Engineer: The target is a DUF1653 domain-containing protein: MIKIGKYQHFKGNYYEVLYLAKHSETEELLVVYRCEKDGSIWVRPFEMFFQKVMHNGELKDRFKYIS

The starting antibody Fv, with heavy (HC) and light (LC) chains, is: VH: QVQLVESGGGLVQPGGSLRLSCAASGLTVGDEFMNWVRQAPGKGLEWVSVILTDGLIYYADSVKGRFTISRHNSKNTLYLEMNSLRPEDTAVYYCARLDIVETRSLDVWGQGTTVTVSS VL: DIQLTQSPSSLSASVGDRVTITCQASQDVGYNLNWYQQKPGKAPKLLIYDAFKLYTGVPSRFSASGSGTDFTFTISSLQPEDIATYYCQHDLFGTKVTITFGGGTKVEIK

Folding the sequences together gives this model.
Amino acid sequence: MIKIGKYQHFKGNYYEVLYLAKHSETEELLVVYRCEKDGSIWVRPFEMFFQKVMHNGELKDRFKYIS
Amino acid sequence: QVQLVESGGGLVQPGGSLRLSCAASGLTVGDEFMNWVRQAPGKGLEWVSVILTDGLIYYADSVKGRFTISRHNSKNTLYLEMNSLRPEDTAVYYCARLDIVETRSLDVWGQGTTVTVSS
Amino acid sequence: DIQLTQSPSSLSASVGDRVTITCQASQDVGYNLNWYQQKPGKAPKLLIYDAFKLYTGVPSRFSASGSGTDFTFTISSLQPEDIATYYCQHDLFGTKVTITFGGGTKVEIK
Repeated sequence: MIKIGKYQHFKGNYYEVLYLAKHSETEELLVVYRCEKDGSIWVRPFEMFFQKVMHNGELKDRFKYIS
Repeated sequence: QVQLVESGGGLVQPGGSLRLSCAASGLTVGDEFMNWVRQAPGKGLEWVSVILTDGLIYYADSVKGRFTISRHNSKNTLYLEMNSLRPEDTAVYYCARLDIVETRSLDVWGQGTTVTVSS
Repeated sequence: DIQLTQSPSSLSASVGDRVTITCQASQDVGYNLNWYQQKPGKAPKLLIYDAFKLYTGVPSRFSASGSGTDFTFTISSLQPEDIATYYCQHDLFGTKVTITFGGGTKVEIK
């Protein structure tokens, strides 16, 4: 499965990926996710959500799958 | 011990139809970004289509409107229905898993099935 | 649309030679570039992901580097079993979905 479930942002906060969605006009692939801290629901382009970032000399996941 | 096995290739006339199957073991087709990639004789690799975990689908422009990717989750099988076939669709067709979590790459491939479109 | 241009399209080298293949992306792809080996009559195999990371089980004579638009793949000491075609690949799931391969580089032994 594309890992619907819990992710940790590289800065430490936790999020839950709920769905993948296609933007109705642009067809852009989007990630729908919930912030665990306050329950808010957000949308972000797939490329930004699953982008790897150089942090402290190491290539890391922006959001790392936990469970 | 992940395995993908394609079948259903053969000889077909231009304008004809064919359905390819990809049987999976060691992974769950419904949980993966599953792809078809083809390779014409003596040519390079060409991506054809992907079906995502939520059932979202994308096609290469060269096949859009003629090919339909699908899956049957209880059979753990990926399909490619090919219609209005052309000689340039002649190729070995591979199914492949795109791993989103670790490698973001096609890290599992089948051995391919051959489609020949010829009069 | 992303295009990947590999150079050279083919090469011949002796066993033990250092082999270098390049891949140039038409846009900045960061580190999202992968390398595959395809032996004659076989399916491709992943060798390198994230521009430079060796996939599990890949011999250490294989390496790669680069980011952005210019990428390099190296075999430090060519072996007979390395006769294959090598492909770079990038994927993007944005406004236009592109899963793109380079044209390939055929490596032969002299």

Where does it sit?

Analyst: With each chain numbered sequentially, the HC loops meet target Leu20 and Lys22 on a strand, and Phe46, Glu47 and Phe50 on a helix. The LC shares that helix and reaches target Leu29, Lys52, Met54 and Leu59. All structures and binding effects here are computed, and none has been tested experimentally.

Engineer: What happens with HC Asp54Gly/Ile100Ala?

Analyst: It ties with the starting design in silico, so the start remains our reference. Position 54 loses its backbone hydrogen bond to target Leu20, and Ala100 only grazes target Phe46, where isoleucine lay against Phe46 and Phe50. A new backbone bond between LC Gly94 and target Leu29 may compensate.

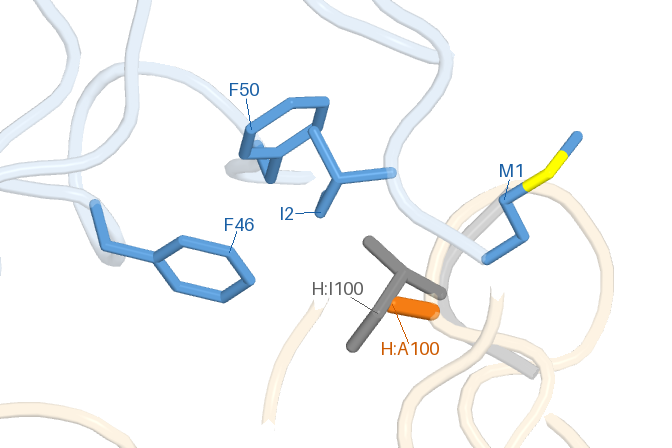
HC Ile100Ala near target Phe46 and Phe50, with the old side chain gray, the new one orange and target residues blue. Dashes in these pictures mark polar contacts in a single prediction; a bond that most other predictions lack is treated as absent in the text.

Engineer: And HC Phe33Trp with LC Phe93Met?

Analyst: That design underperforms in silico. The bulkier Trp33 keeps target Phe46 but trades Leu20 for Leu29, while Met93 gives up the phenylalanine's contacts with Leu29 and Phe46. The antibody shifts, and HC Arg104 loses its salt bridge to target Glu47. Either mutation could be responsible.

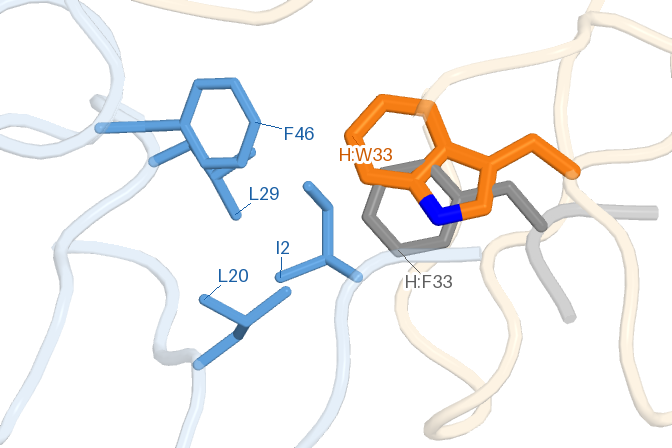
HC Phe33Trp with target Leu20, Leu29 and Phe46.

Engineer: What about HC Phe33Pro with LC Tyr31Phe?

Analyst: It is far inferior by the score, with no reliable placement on the target. Proline removes the ring that met target Leu20 and Phe46 and may distort CDR-H1. Phe31 lacks only the hydroxyl of the tyrosine beside target Met54 and Leu59, but the effects cannot be separated.

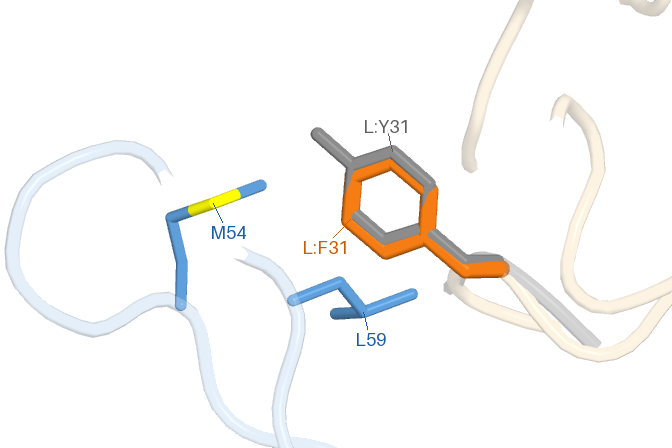
LC Tyr31Phe with target Met54 and Leu59.

Engineer: How does HC Val101Phe with LC Tyr31Pro fare?

Analyst: The pair is predicted to destabilize the complex. Phe101 reaches target Tyr7 and Tyr65 in place of valine's partner, Lys3. Pro31 abandons target Met54 and Leu59, and LC Asp50 and Phe52 also leave Leu59. Uncovering that hydrophobic patch may outweigh any aromatic gain.

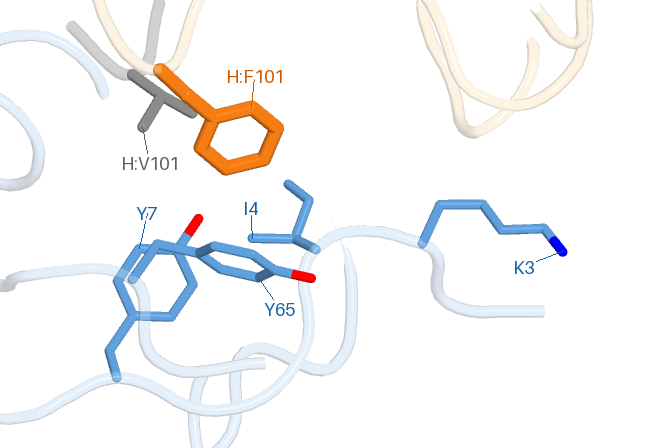
HC Val101Phe with target Lys3, Tyr7 and Tyr65.

Engineer: And HC Val101Pro alone?

Analyst: It is expected to reduce affinity sharply, and the antibody's position becomes uncertain. Valine rested against target Lys3. Proline restricts the backbone and removes an amide hydrogen, which may be incompatible with the shape of CDR-H3.

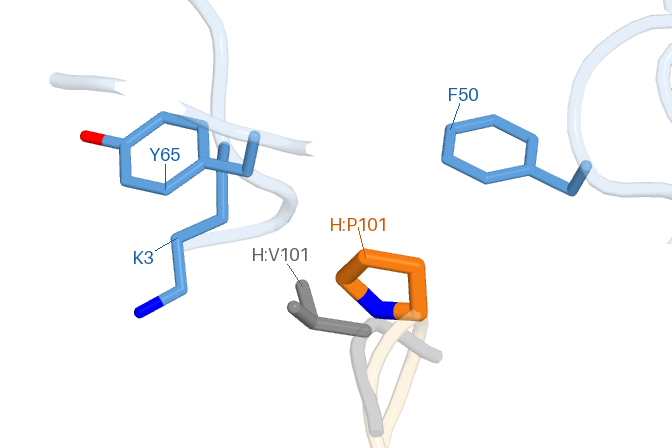
HC Val101Pro laid onto the reference pose, with target Lys3, Phe50 and Tyr65.

Engineer: What does HC Leu52Ala/Tyr58Gly do in CDR-H2?

Analyst: It underperforms in silico. Leu52 touched target Leu29, while Tyr58 lay along target Lys22 and hydrogen-bonded to the Glu27 backbone. Neither small replacement keeps a stable contact, so lost surface coverage is the likely cost.

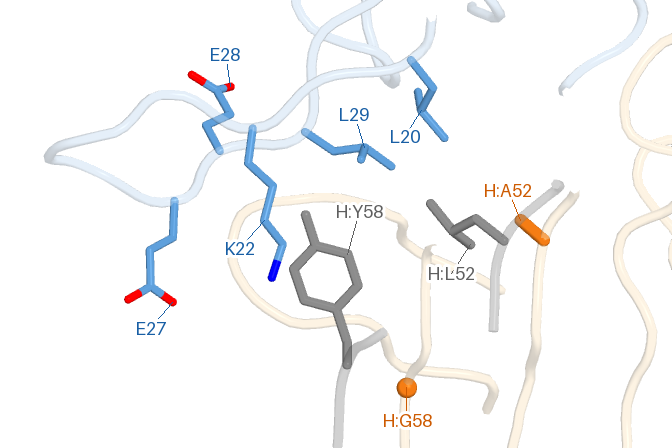
HC Leu52Ala/Tyr58Gly with target Lys22, Glu27 and Leu29.

Engineer: How about HC Thr53Asp with LC Phe93Ile?

Analyst: By the score it is much inferior, and no dependable binding geometry emerges. Aspartate puts a charge where threonine met nonpolar target Met1 and Ile2. Isoleucine replaces the flat ring against target Leu29 and Phe46 with a branched chain. Either could spoil the fit.

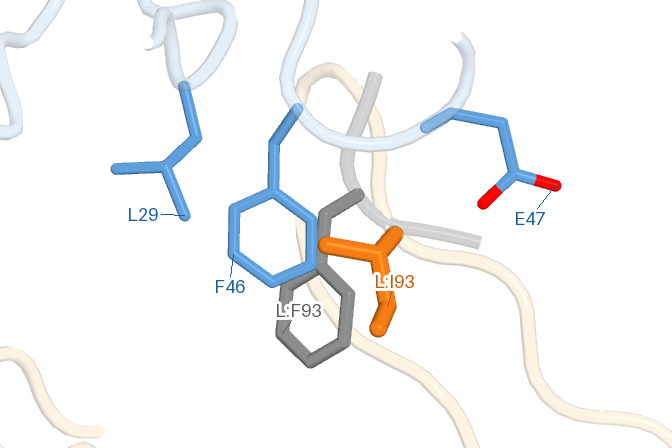
LC Phe93Ile with target Leu29, Phe46 and Glu47.

Engineer: What comes of HC Glu102Gly with LC Lys53Arg?

Analyst: This design outperforms the reference in silico and replaces it. Lys53 sat near the like-charged target Lys52, whereas the longer arginine hydrogen-bonds to the backbone of target Leu59. Gly102 gives up a backbone bond to target Lys52 but may let CDR-H3 settle, as HC Val101 now reaches target Tyr7. LC Gly94 also gains its backbone bond to target Leu29. Neither mutation can take sole credit.

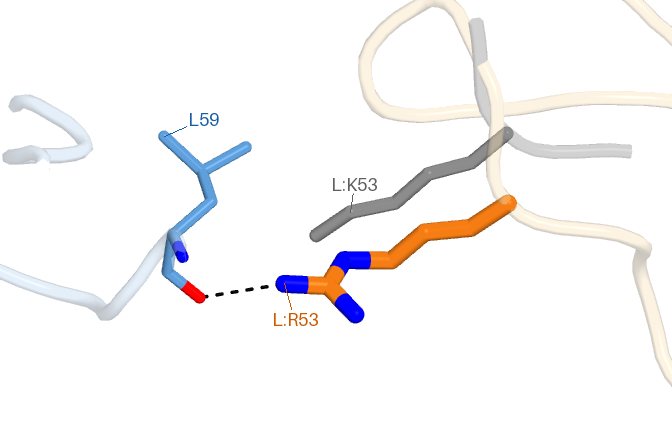
LC Lys53Arg with target Leu59.

Engineer: On that background, what does HC Gly55Thr do?

Analyst: It is predicted to stabilize the complex and becomes the reference. Neither glycine nor threonine has a lasting target contact, so the effect is probably indirect, through the shape of CDR-H2. HC Leu56 takes over target Leu29 from HC Leu52, and HC Arg104 gains a hydrogen bond to the target Phe50 backbone, although HC Phe33 and Asp54 no longer rest against target Leu20.

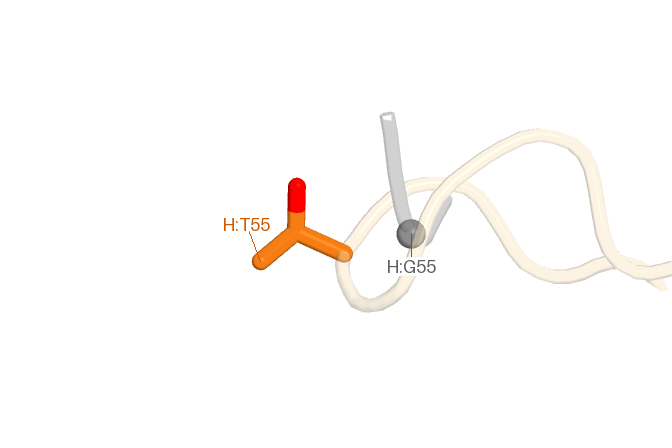
HC Gly55Thr, with no target residue close enough to draw.

Engineer: And HC Phe33Tyr with LC Asp91Phe?

Analyst: Affinity is expected to fall. Tyr33 keeps the phenylalanine's current partners, target Ile2 and Phe46. Asp91 only brushed target Glu47, and Phe91 finds no partner. HC Arg104 loses its salt bridge to Glu47, perhaps because the aspartate helped position it.

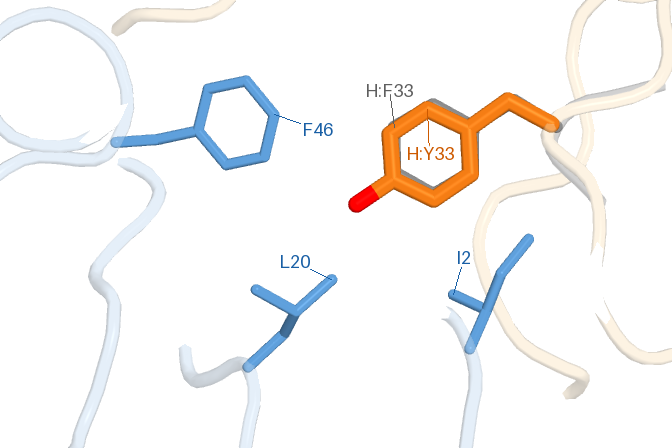
HC Phe33Tyr with target Ile2, Leu20 and Phe46.

Engineer: What about HC Val101Gly?

Analyst: It is inferior by the score. Valine now nestles against target Lys3, Tyr7 and Tyr65, whereas glycine merely skims Phe50 and Tyr65. Removing the side chain probably leaves that surface unfilled and loosens the loop.

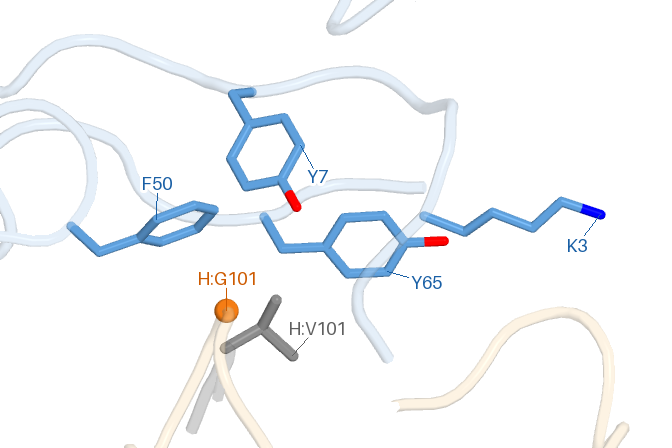
HC Val101Gly with target Lys3, Tyr7, Phe50 and Tyr65.

Engineer: How does LC Leu92Arg fare?

Analyst: It is level with the reference in silico. Arginine leans on target Glu47 as leucine did, but forms no salt bridge. Opposite charges apparently need suitable geometry as well as proximity.

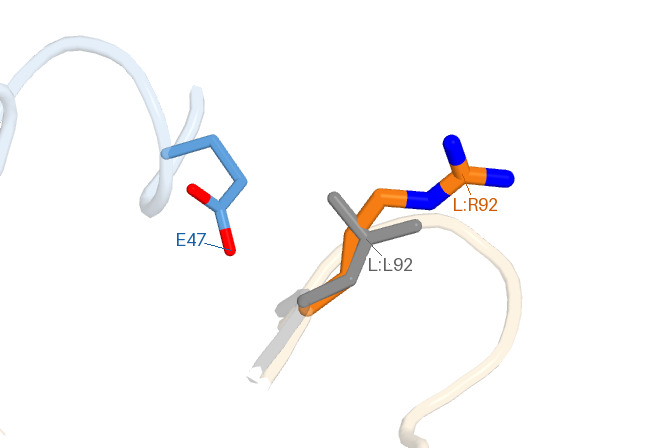
LC Leu92Arg with target Glu47.

Engineer: And LC Thr95Ser?

Analyst: Predicted affinity is essentially unchanged. Both residues only brush the target from Thr26 to Glu28, so threonine's methyl group seems to contribute little.

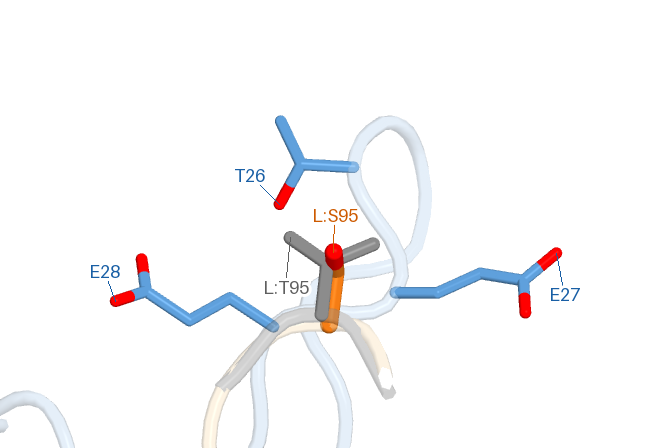
LC Thr95Ser with target Thr26, Glu27 and Glu28.

Engineer: What happens with LC Asp91Gly/Gly94Ser?

Analyst: It is predicted to destabilize the complex severely. Ser94 keeps the backbone bond to target Leu29, touches Glu28 and adds hydrogen bonds to the Phe46 and Glu47 backbone. Yet Gly91 contacts nothing stably, LC Phe93 leaves target Leu29, and HC Arg104 again loses its salt bridge. The new bonds seem not to repay the disturbance around CDR-L3.

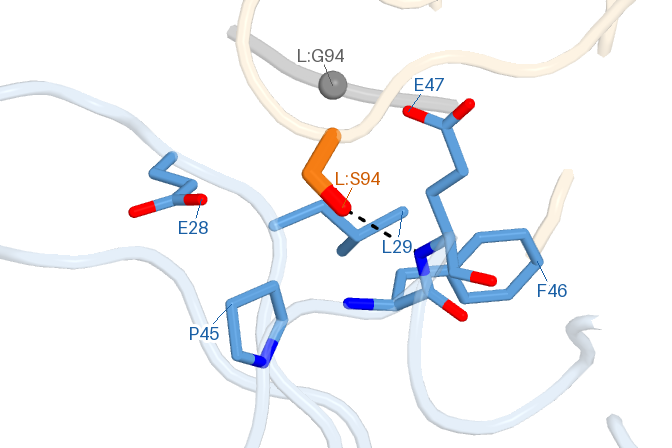
LC Gly94Ser with target Glu28, Leu29, Phe46 and Glu47.

Engineer: How about HC Glu32Leu with LC Arg53Ile?

Analyst: The pair underperforms in silico. Glu32 formed a salt bridge with target Lys3, and Arg53 bonded to the target Leu59 backbone. The nonpolar side chains can do neither, and only graze target Met1 and Leu59, respectively. Both losses may matter.

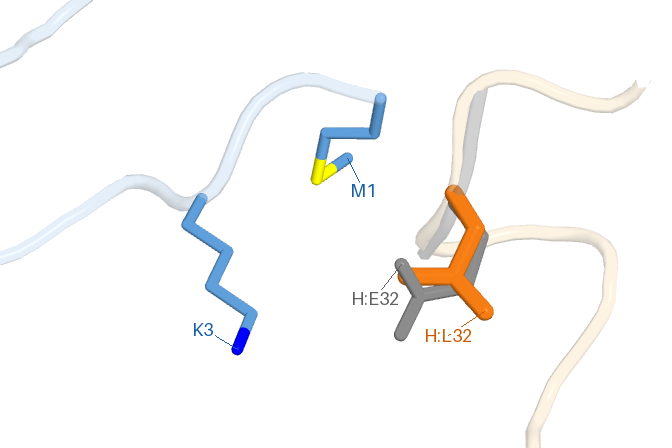
HC Glu32Leu with target Met1 and Lys3.

Engineer: And LC Leu92Asn?

Analyst: The score does not distinguish it from the reference. Asparagine keeps the contact with target Glu47, suggesting that this position accepts quite different chemistries.

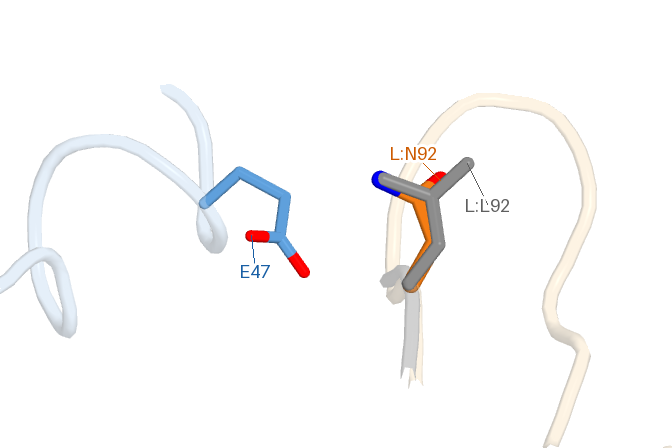
LC Leu92Asn with target Glu47.

Engineer: Which design is best overall?

Analyst: HC Gly55Thr/Glu102Gly with LC Lys53Arg, which far outperforms the start in silico and has a confidently modeled interface. Its sequence is: VH: QVQLVESGGGLVQPGGSLRLSCAASGLTVGDEFMNWVRQAPGKGLEWVSVILTDTLIYYADSVKGRFTISRHNSKNTLYLEMNSLRPEDTAVYYCARLDIVGTRSLDVWGQGTTVTVSS VL: DIQLTQSPSSLSASVGDRVTITCQASQDVGYNLNWYQQKPGKAPKLLIYDAFRLYTGVPSRFSASGSGTDFTFTISSLQPEDIATYYCQHDLFGTKVTITFGGGTKVEIK

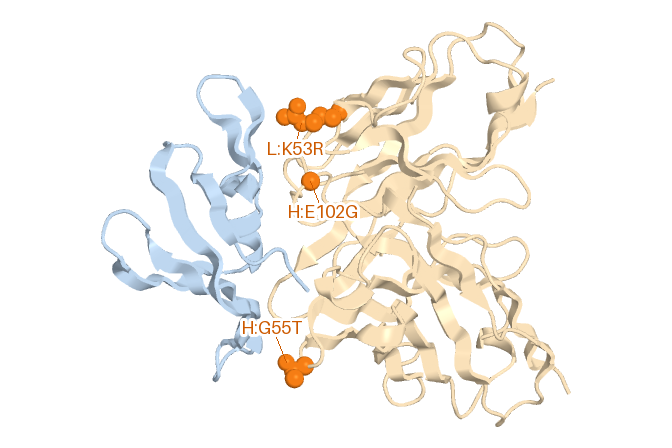
The final complex, with the target pale blue, the antibody pale orange and side chains that differ from the start as orange spheres.

Engineer: So what does this target want from a binder?

Analyst: The predictions favor hydrophobic cover with polar anchors. HC Phe33 and LC Phe93 place rings against target Phe46, and LC Tyr31 covers target Met54 and Leu59, though these positions were only changed in pairs. HC Val101 suits the surface around target Tyr7 and Tyr65 better than glycine or proline. The anchors are HC Glu32 to target Lys3, HC Arg104 to Glu47, LC Asp50 to Lys52 and LC Arg53 to the Leu59 backbone.

They also favor threonine at HC 55, probably for loop shape, and glycine at HC 102 together with LC Arg53. LC 92 and 95 tolerate the substitutions tried. The changes to avoid are prolines in the contacting loops, trimming HC Leu52 and Tyr58 together, and combinations that replace LC Asp91 or break the salt bridge between HC Arg104 and target Glu47.